User: The target is a bacterial adenylate kinase: MILILLGPPGAGKGTQAKLLSTELGIPHISTGDMFRDHKARGTEIGKQVQAIMDGGGLVTDDITNAMVKERLSRPDVAPGFILDGYPRTVVQAEYLDGLLRSLGRSIGRALSYEVAEELVVERISGRRSCPRCGAVYHVSQNPPRRAGYCDRDDAELVQREDDKPENVRKRMQEYGTKTEPLKRYYRDRGELTEVEGVGTPEGILAATKKVLGR

The starting design is a 66-residue minibinder: QPWDDEEEFYMEIRFALYEAHKNGNQAHVEAVEELMEYMGYEVRGPFGPFTEEEMEALYNAWKAKQ

The two are predicted to dock like this:
């Protein structure tokens, strides 16, 4: 089974990807993991991406498509896989379709995790981090013993700038605008399934399995 | 936690773009913008969807953790 996961930041897409990977016994493939793997192995792709970020190189090819092509050539994808963070555009989706057809394969489903903005904002903006040890808390869901202070070292907890409500909302709005053509692409192909991203991780997993016939 | 690995990677690229902009290195700016395009990310200049003040705050928080 080949699954594509779509969802805004903070929707729990990565958590669901890991749960599905374990439940179905198929690899979870993410853009970040592919980049880190190419970097660790010292591949030409990994060197190109790092050089660009560090200011030393130019991009001459579609690096994301190249990473996906290399990843899907590996034997561990034979029983199926889950793609997380790719495709992000219709052009990438068309590339993936062509690549899969050349391998005699097709996607099973594109799963779109739907979640209200205010829920994502609440979930992320309640996060607090210890600047000394890196411990992570949530003001309501996983609070420290003493409000505002780290359990391990008593340092004052901080809210990460990227967790502030205005920043979360901006990323969600950008996601919504950019993802609509991609959702339409899969919807027009009869491949899109929307899953409510509300509830516990286990509840969302159960809803996902139901729509997959599992 | 709800924070997605893919969002973190996107933000790393945005921070590289912002740093290139701060350093006045136009060739570096253009290289990172091209990388963003190949990865399917929207290129929205050095601040992306944020104000300069918001991006500076995000960048400084990220930099402090490196």
């Amino acid at each position: 089974m080949i699954l594509i996961l779509l969802g805004p930041p903070g929707a729990g897409k990565g958590t669901q990807a890991k749960l599905l990977s374990t439940e179905l016994g198929i690899p979870h493939i993410s853009t970040g993991d592919m980049f880190r793997d190419h970097k660790a192995r010292g591949t030409e792709i990994g060197k190109q991406v790092q050089a660009i970020m560090d200011g030393g190189g130019l991009v001459t090819d579609d690096i994301t498509n190249a990473m996906v092509k290399e990843r899907l050539s590996r034997p561990d994808v034979a029983p199926g896989f889950i793609l997380d963070g790719y495709p992000r555009t219709v052009v990438q989706a068309e590339y993936l379709d062509g690549l899969l057809r050349s391998l005699g394969r097709s996607i099973g489903r594109a799963l779109s995790y739907e979640v209200a903005e205010e829920l994502v904002v609440e979930r992320i903006s309640g996060r607090r981090s210890c600047p000394r040890c890196g411990a992570v808390y949530h003001v309501s869901q996983n609070p420290p013993r003493r409000a505002g202070y780290c359990d391990r070292d008593d340092a004052e907890l901080v809210q990460r700038e990227d967790d502030k409500p205005e920043n979360v909302r901006k990323r969600m709005q950008e996601y919504g605008t950019k993802t609509e053509p991609l959702k339409r692409y899969y919807r027009d192909r009869g491949e899109l399934t929307e899953v409510e991203g509300v509830g516990t991780p286990e509840g969302i997993l159960a809803a996902t399995k139901k729509v997959l016939g599992r | 936690q709800p924070w997605d690995d893919e969002e973190e990677f996107y933000m790393e690229i945005r921070f590289a773009l912002y740093e290139a902009h701060k350093n006045g290195n136009q060739a570096h700016v253009e290289a990172v913008e091209e990388l963003m395009e190949y990865m399917g990310y929207e290129v929205r200049g050095p601040f992306g969807p944020f104000t300069e003040e918001e991006m500076e705050a995000l960048y400084n928080a990220w930099k402090a953790k490196q």

Where does it sit?

Reply: Its first helix lies between the target's T31, F35, G85 and R171. Its second runs along target I52, M53 and V59, and its third meets target E161 and D162. All structures and binding effects here are computed from a model's view of the interface, not measured.

User: Round 1 makes the substitutions W3F, M39F and P49F in the binder. What happens?

Reply: W3, in a loop, rests on target I124, D162 and R171. M39, on helix 2, hydrogen-bonds through its backbone to target Q92, and loop residue P49 grazes target K170 and E174.

The result is expected to be a stronger binder and becomes the template for further substitutions. The pose shifts: F39 lies against target T64 and M67, F49 spreads over D162, N167, K170, R171 and E174, and F3 only brushes R160. The added packing probably helps, though no single substitution can be credited.

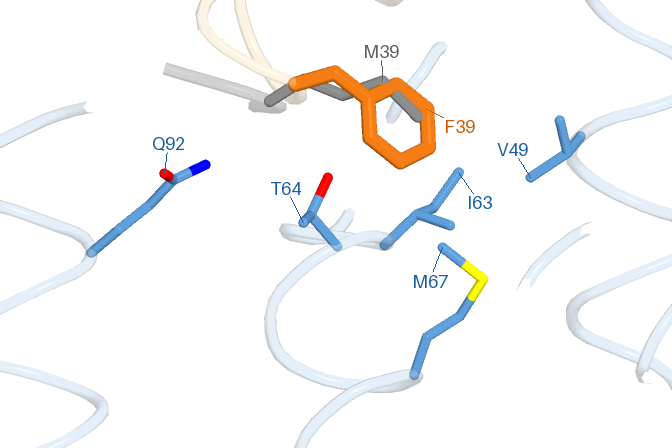
M39F near target T64, M67 and Q92, with the old side chain gray, the new one orange and target residues blue. Here and below, any dashes link polar atoms that lie close in one sampled model; some don't hold up in repeat predictions, and the text doesn't count them.

User: Round 2 tries Y38N. How does it fare?

Reply: Y38, on helix 2, lies on target V59 and D61, its backbone bonded to T64 and Q92. This design is expected to be a much stronger binder and is the new template. N38 keeps those bonds, touches target D62, and adds hydrogen bonds to the T64 side chain and the I63 and T64 backbone. Its short amide seems well placed to satisfy exposed backbone groups.

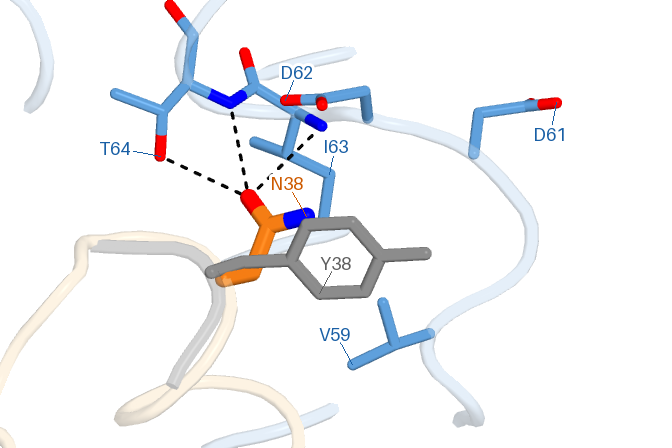
Y38N beside target V59, D62, I63 and T64.

User: What about F3I, F9Y and A16G in round 3?

Reply: F3 touches target R160. On helix 1, F9 covers target T31, G32 and F35, and A16 meets M53. A weaker binder is expected, so the template stays. I3 moves to target R127, Y9 loses T31, and G16 hardly reaches M53. Lost packing may be responsible, and glycine can also destabilize a helix.

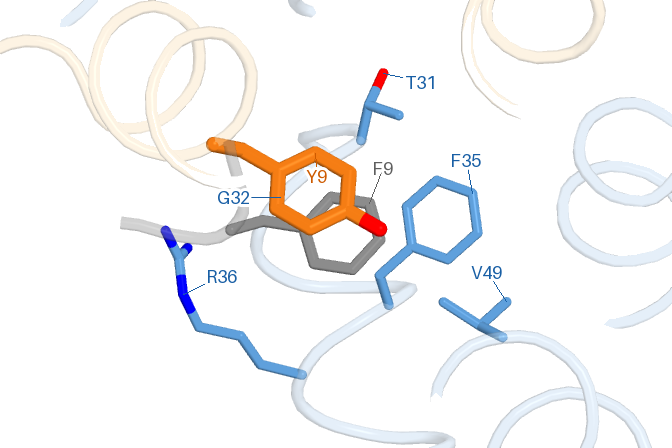
F9Y near target T31, G32 and F35.

User: And round 4, with F9P, N38F and Y41R?

Reply: F9 and N38 hold the contacts just described, and loop residue Y41 leans on target R88. The variant is expected to be a far weaker binder. In a shifted pose, P9 and R41 have no lasting contact, and F38 touches target T64 without the hydrogen bonds. Proline may also distort the helix, and arginine may be repelled by target R88.

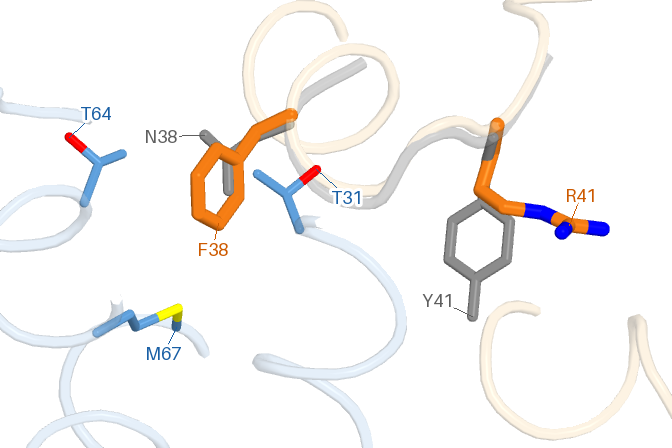
N38F and Y41R with target T31, T64 and M67, the old binder overlaid on the new pose.

User: Round 5 brings F3R, D5I and F39Y. What follows?

Reply: F3 rests on target R160, D5 on helix 1 sits near the like-charged D33, and F39 contacts T64 and M67. Together these are expected to give a weaker binder. R3 bonds to target S129 and D163 but sits close to the positive R127 and R160. I5 touches target D33, and Y39 adds T31. Repulsion or a buried hydroxyl could outweigh the gains.

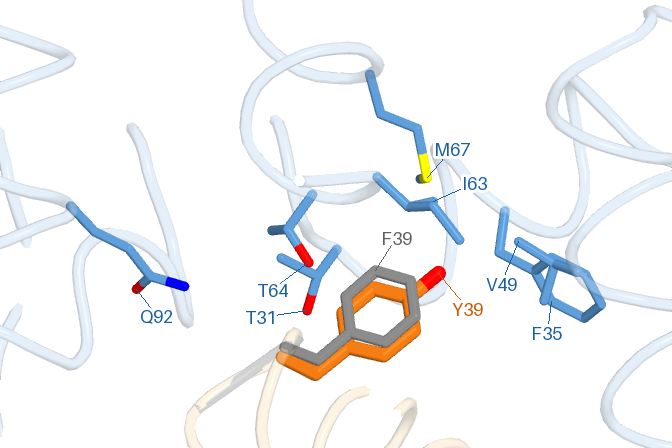
F39Y among target T31, T64 and M67.

User: How about Q1N, H28W and F39Q in round 6?

Reply: The terminal Q1 grazes target V136. H28, on helix 2, bonds to the backbone of target I52, M53 and G55, and F39 lies on T64 and M67. The expectation is a much weaker binder. N1 remains peripheral, W28 keeps only the I52 bond, and Q39 trades its packing for bonds to target T64 and R88. Losing both backbone bonds and nonpolar contact is a plausible cause.

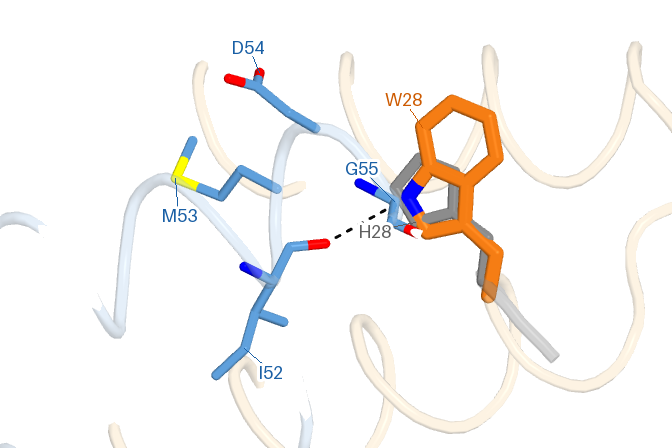
H28W against target I52, M53, D54 and G55.

User: Round 7 has E34K, F49Y and F50Y. What is predicted?

Reply: E34, on helix 2, touches target V59. F49 covers target D162, N167, K170 and R171, and its loop neighbour F50 meets R160 and D162. Expected binding is about the same, and the template is kept. K34 still touches target V59, Y49 moves to E174, and Y50 disengages. The contacts don't explain why this costs so little.

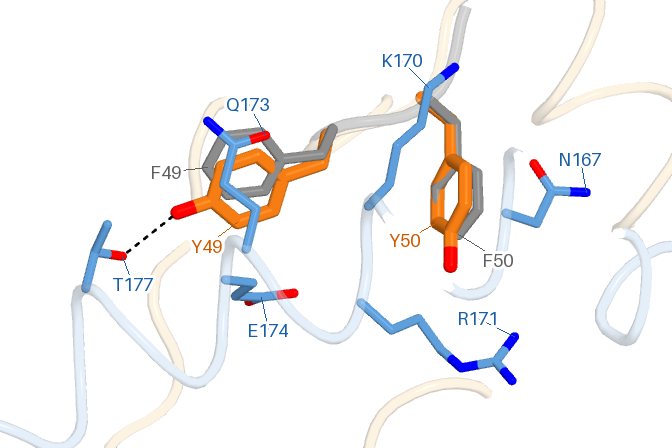
F49Y and F50Y near target K170, R171 and E174, the old binder overlaid on the new pose.

User: What do E6D, A57R and L58M do in round 8?

Reply: E6, on helix 1, touches target G85 and forms a salt bridge with R88. A57 and L58, on helix 3, have no stable partners. This version is expected to be a stronger binder and takes over as the template. D6 keeps both contacts, R57 pairs with target E161, and M58 lies on E161 and D162. The new helix 3 contacts may explain it, although binder D4 also gains a salt bridge to target K13.

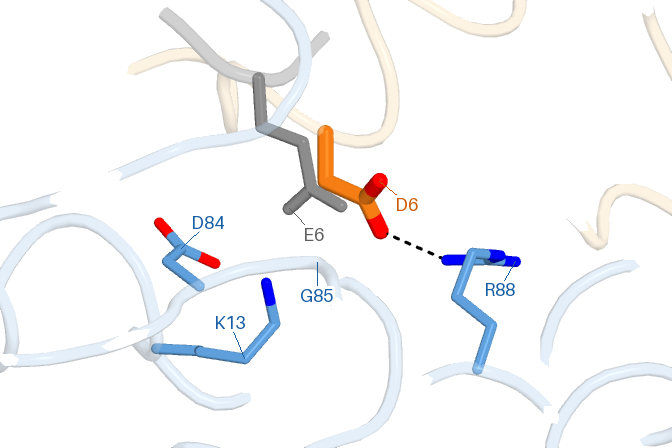
E6D near target K13, D84, G85 and R88.

User: Round 9 combines D5S, N38Q and F39M. With what result?

Reply: D5 now bonds to target S30, G32 and R36, N38 holds I63 and T64, and F39 touches T31, T64 and M67. A far weaker binder is expected. S5 still finds polar partners, but Q38 turns to target T60 and D61, and M39 keeps only T64. Glutamine may be too long to reproduce asparagine's bonds.

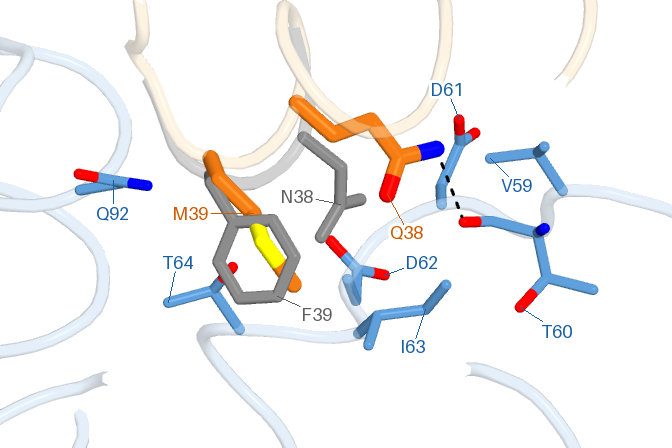
N38Q and F39M beside target T60, D61, I63 and T64.

User: And F9E alone, in round 10?

Reply: F9 sits on target T31, G32 and F35. With glutamate, the design is expected to be a weaker binder. E9 keeps those neighbours and even hydrogen-bonds to T31 and G32, which suggests that this patch prefers a nonpolar ring to a partly buried charge.

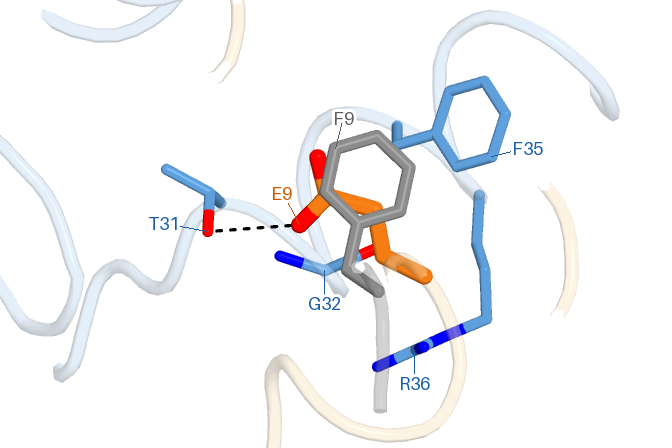
F9E near target T31, G32, F35 and R36.

User: Round 11 tries E12M, I13L and F50Y. What happens?

Reply: On helix 1, E12 skims target F35, R36 and M53, and I13 skims M53. F50 rests on target D162 and N167. Predicted binding is essentially unchanged, so the template stands. M12 settles on target F35 and M53, L13 reaches M53, and Y50 keeps its partners. Extra packing here apparently adds little.

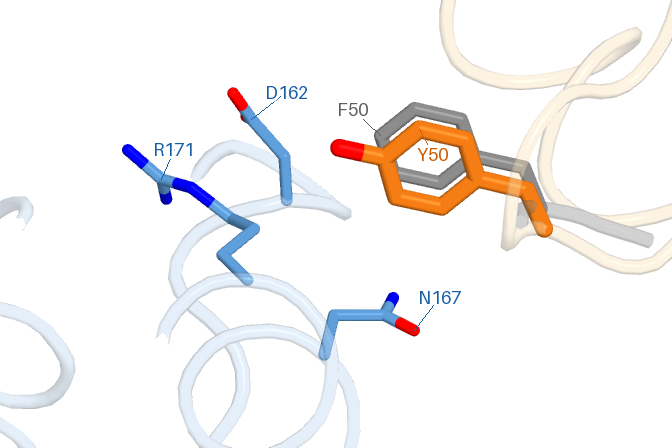
F50Y near target D162, N167 and R171.

User: What of F9N, A16V and F49E in round 12?

Reply: F9 covers target T31, G32 and F35, A16 meets M53, and F49 lies along K170 and R171. This is expected to be a much weaker binder. V16 still meets target M53, but N9 retains only G32, and E49 finds no steady partner despite the positive charges there. Losing both rings is the likely cost.

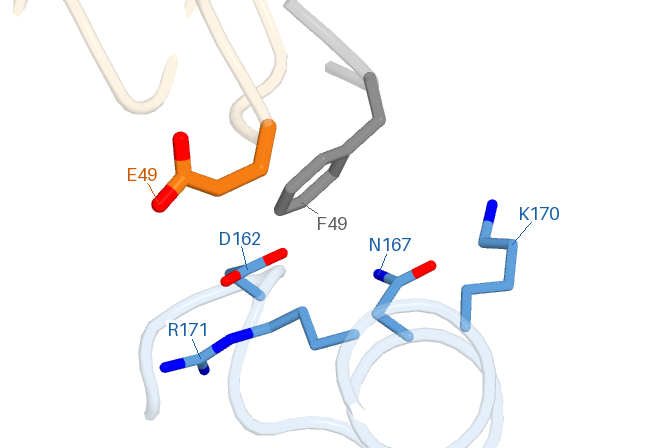
F49E with target D162, N167, K170 and R171.

User: Round 13 makes E8Q, F49Q and K65L. How does it compare?

Reply: E8, on helix 1, pairs with target R160, F49 lies on K170 and R171, and K65, on helix 3, touches P131. The predictions point to a far weaker binder. None of the new residues holds a contact. Position 49 may need a ring against the target's long side chains, but its effect isn't isolated.

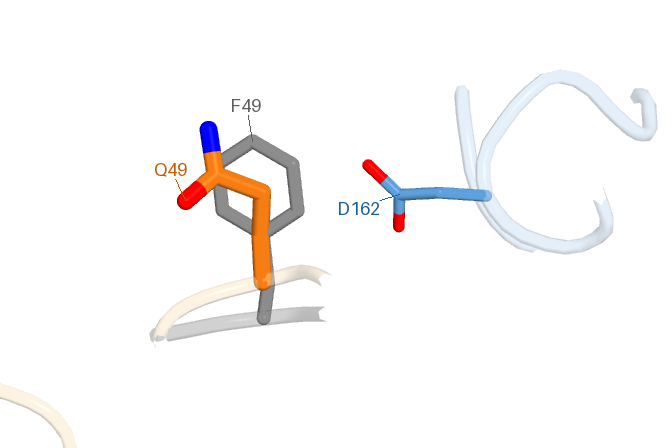
F49Q with target D162, the old binder overlaid on the new pose.

User: And I13L by itself, in round 14?

Reply: I13 only brushes target M53. Neither a stronger nor a weaker binder is expected, and the template remains. L13 makes fuller contact with M53, again with no evident benefit.

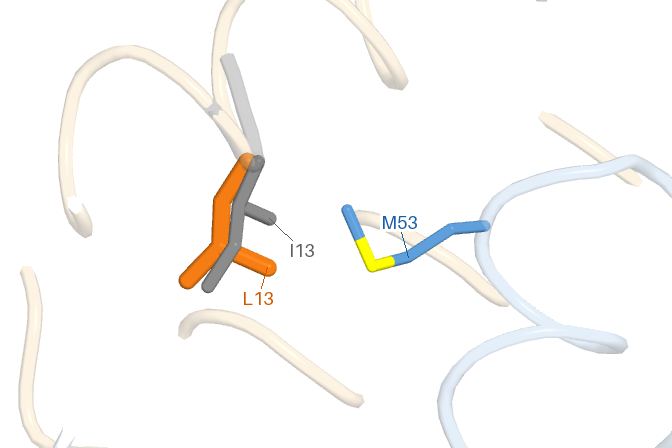
I13L beside target M53.

User: Round 15 is E54K. What does that do?

Reply: E54, on helix 3, lies against the like-charged target E161. The reversal is expected to make a much weaker binder. K54 gains a salt bridge to E161 but approaches target K164, while binder F3 and E8 both lose target R160. Those distant losses may matter, since the local contacts don't explain so large a drop.

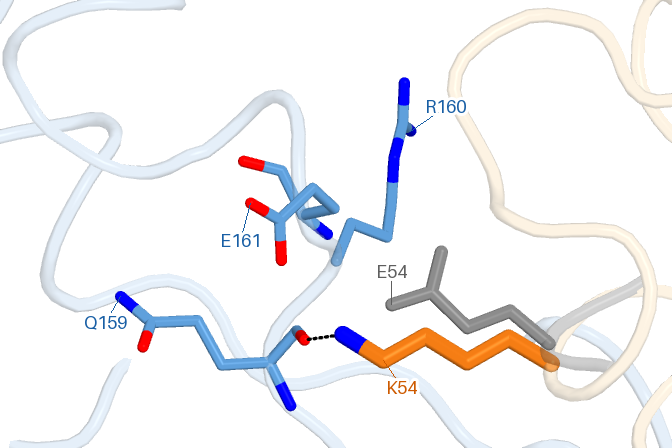
E54K near target Q159, R160 and E161, the old binder overlaid on the new pose.

User: How do F3W, N38Y and F39M fare in round 16?

Reply: F3 nestles among target R127, S129, V136 and R160, N38 bonds to I63 and T64, and F39 touches T31, T64 and M67. Restoring these starting residues is expected to give a far weaker binder. The pose is different: W3 loses contact, Y38 lies among target F35, V59, T64 and R88, and M39 moves to G32, F35 and R36. The replaced residues probably help set the binder's position together.

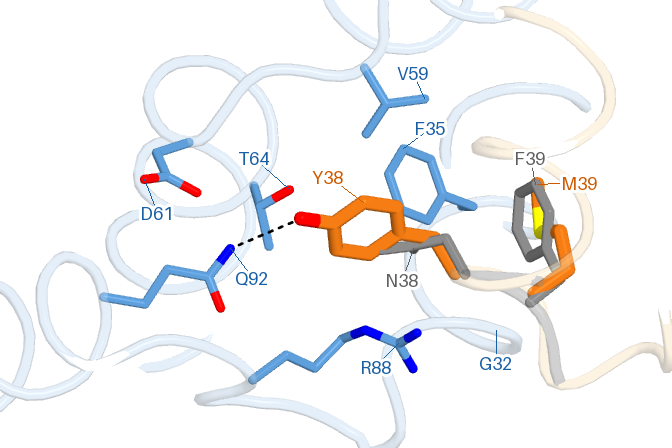
N38Y and F39M near target F35, V59, T64 and R88, the old binder overlaid on the new pose.

User: What about Q1L in round 17?

Reply: Q1 touches target R123, and its backbone bonds to R127. Binding is expected to stay about level, so the template holds. L1 rests on target G10 instead, suggesting a tolerant terminus.

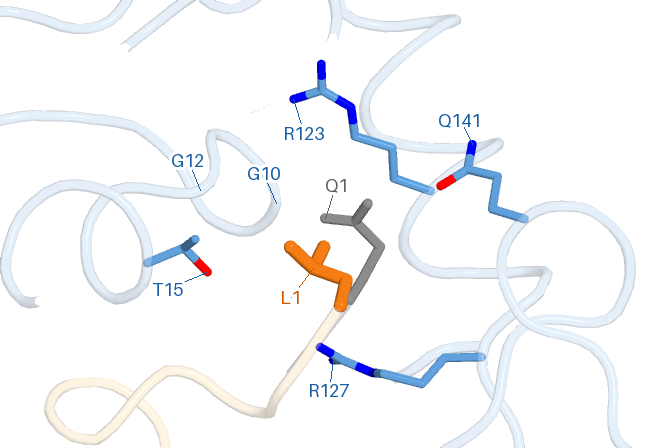
Q1L near target G10, R123 and R127.

User: Which design is best overall?

Reply: The round 8 template, carrying W3F, E6D, Y38N, M39F, P49F, A57R and L58M, is expected to be a much stronger binder than the start: QPFDDDEEFYMEIRFALYEAHKNGNQAHVEAVEELMENFGYEVRGPFGFFTEEEMERMYNAWKAKQ

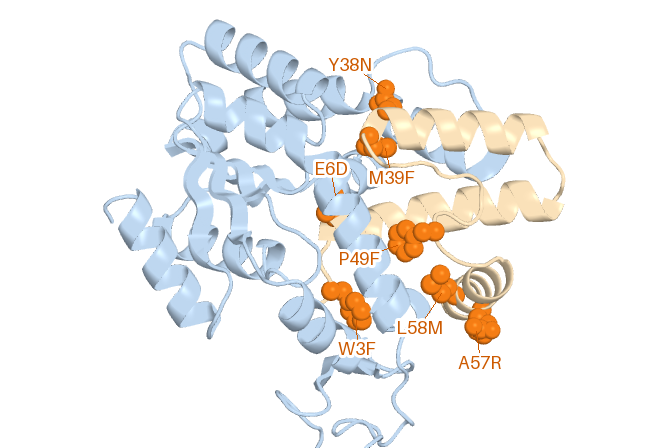
The final complex, with the target pale blue, the binder pale orange and side chains changed from the start as orange spheres.

User: What does this target want from a binder?

Reply: The predictions most clearly favor asparagine at binder position 38, bonding to the backbone of target I63 and T64. They also favor phenylalanine at 9, against target T31, G32 and F35.

Evidence from combined substitutions supports phenylalanine at 39 against target T64 and M67, an aromatic ring at 49 near K170 and R171, and R57 with M58 beside E161. Acidic binder residues at 4 to 8 complement target K13, R36, R88, R171 and R160.

The predictions disfavor glutamate at 9, lysine at 54 and larger residues at 38, as well as, less certainly, polar replacements at 39 and glutamate or glutamine at 49. Extra packing on target M53 brings no predicted gain, and a new hydrogen bond or salt bridge does not guarantee one.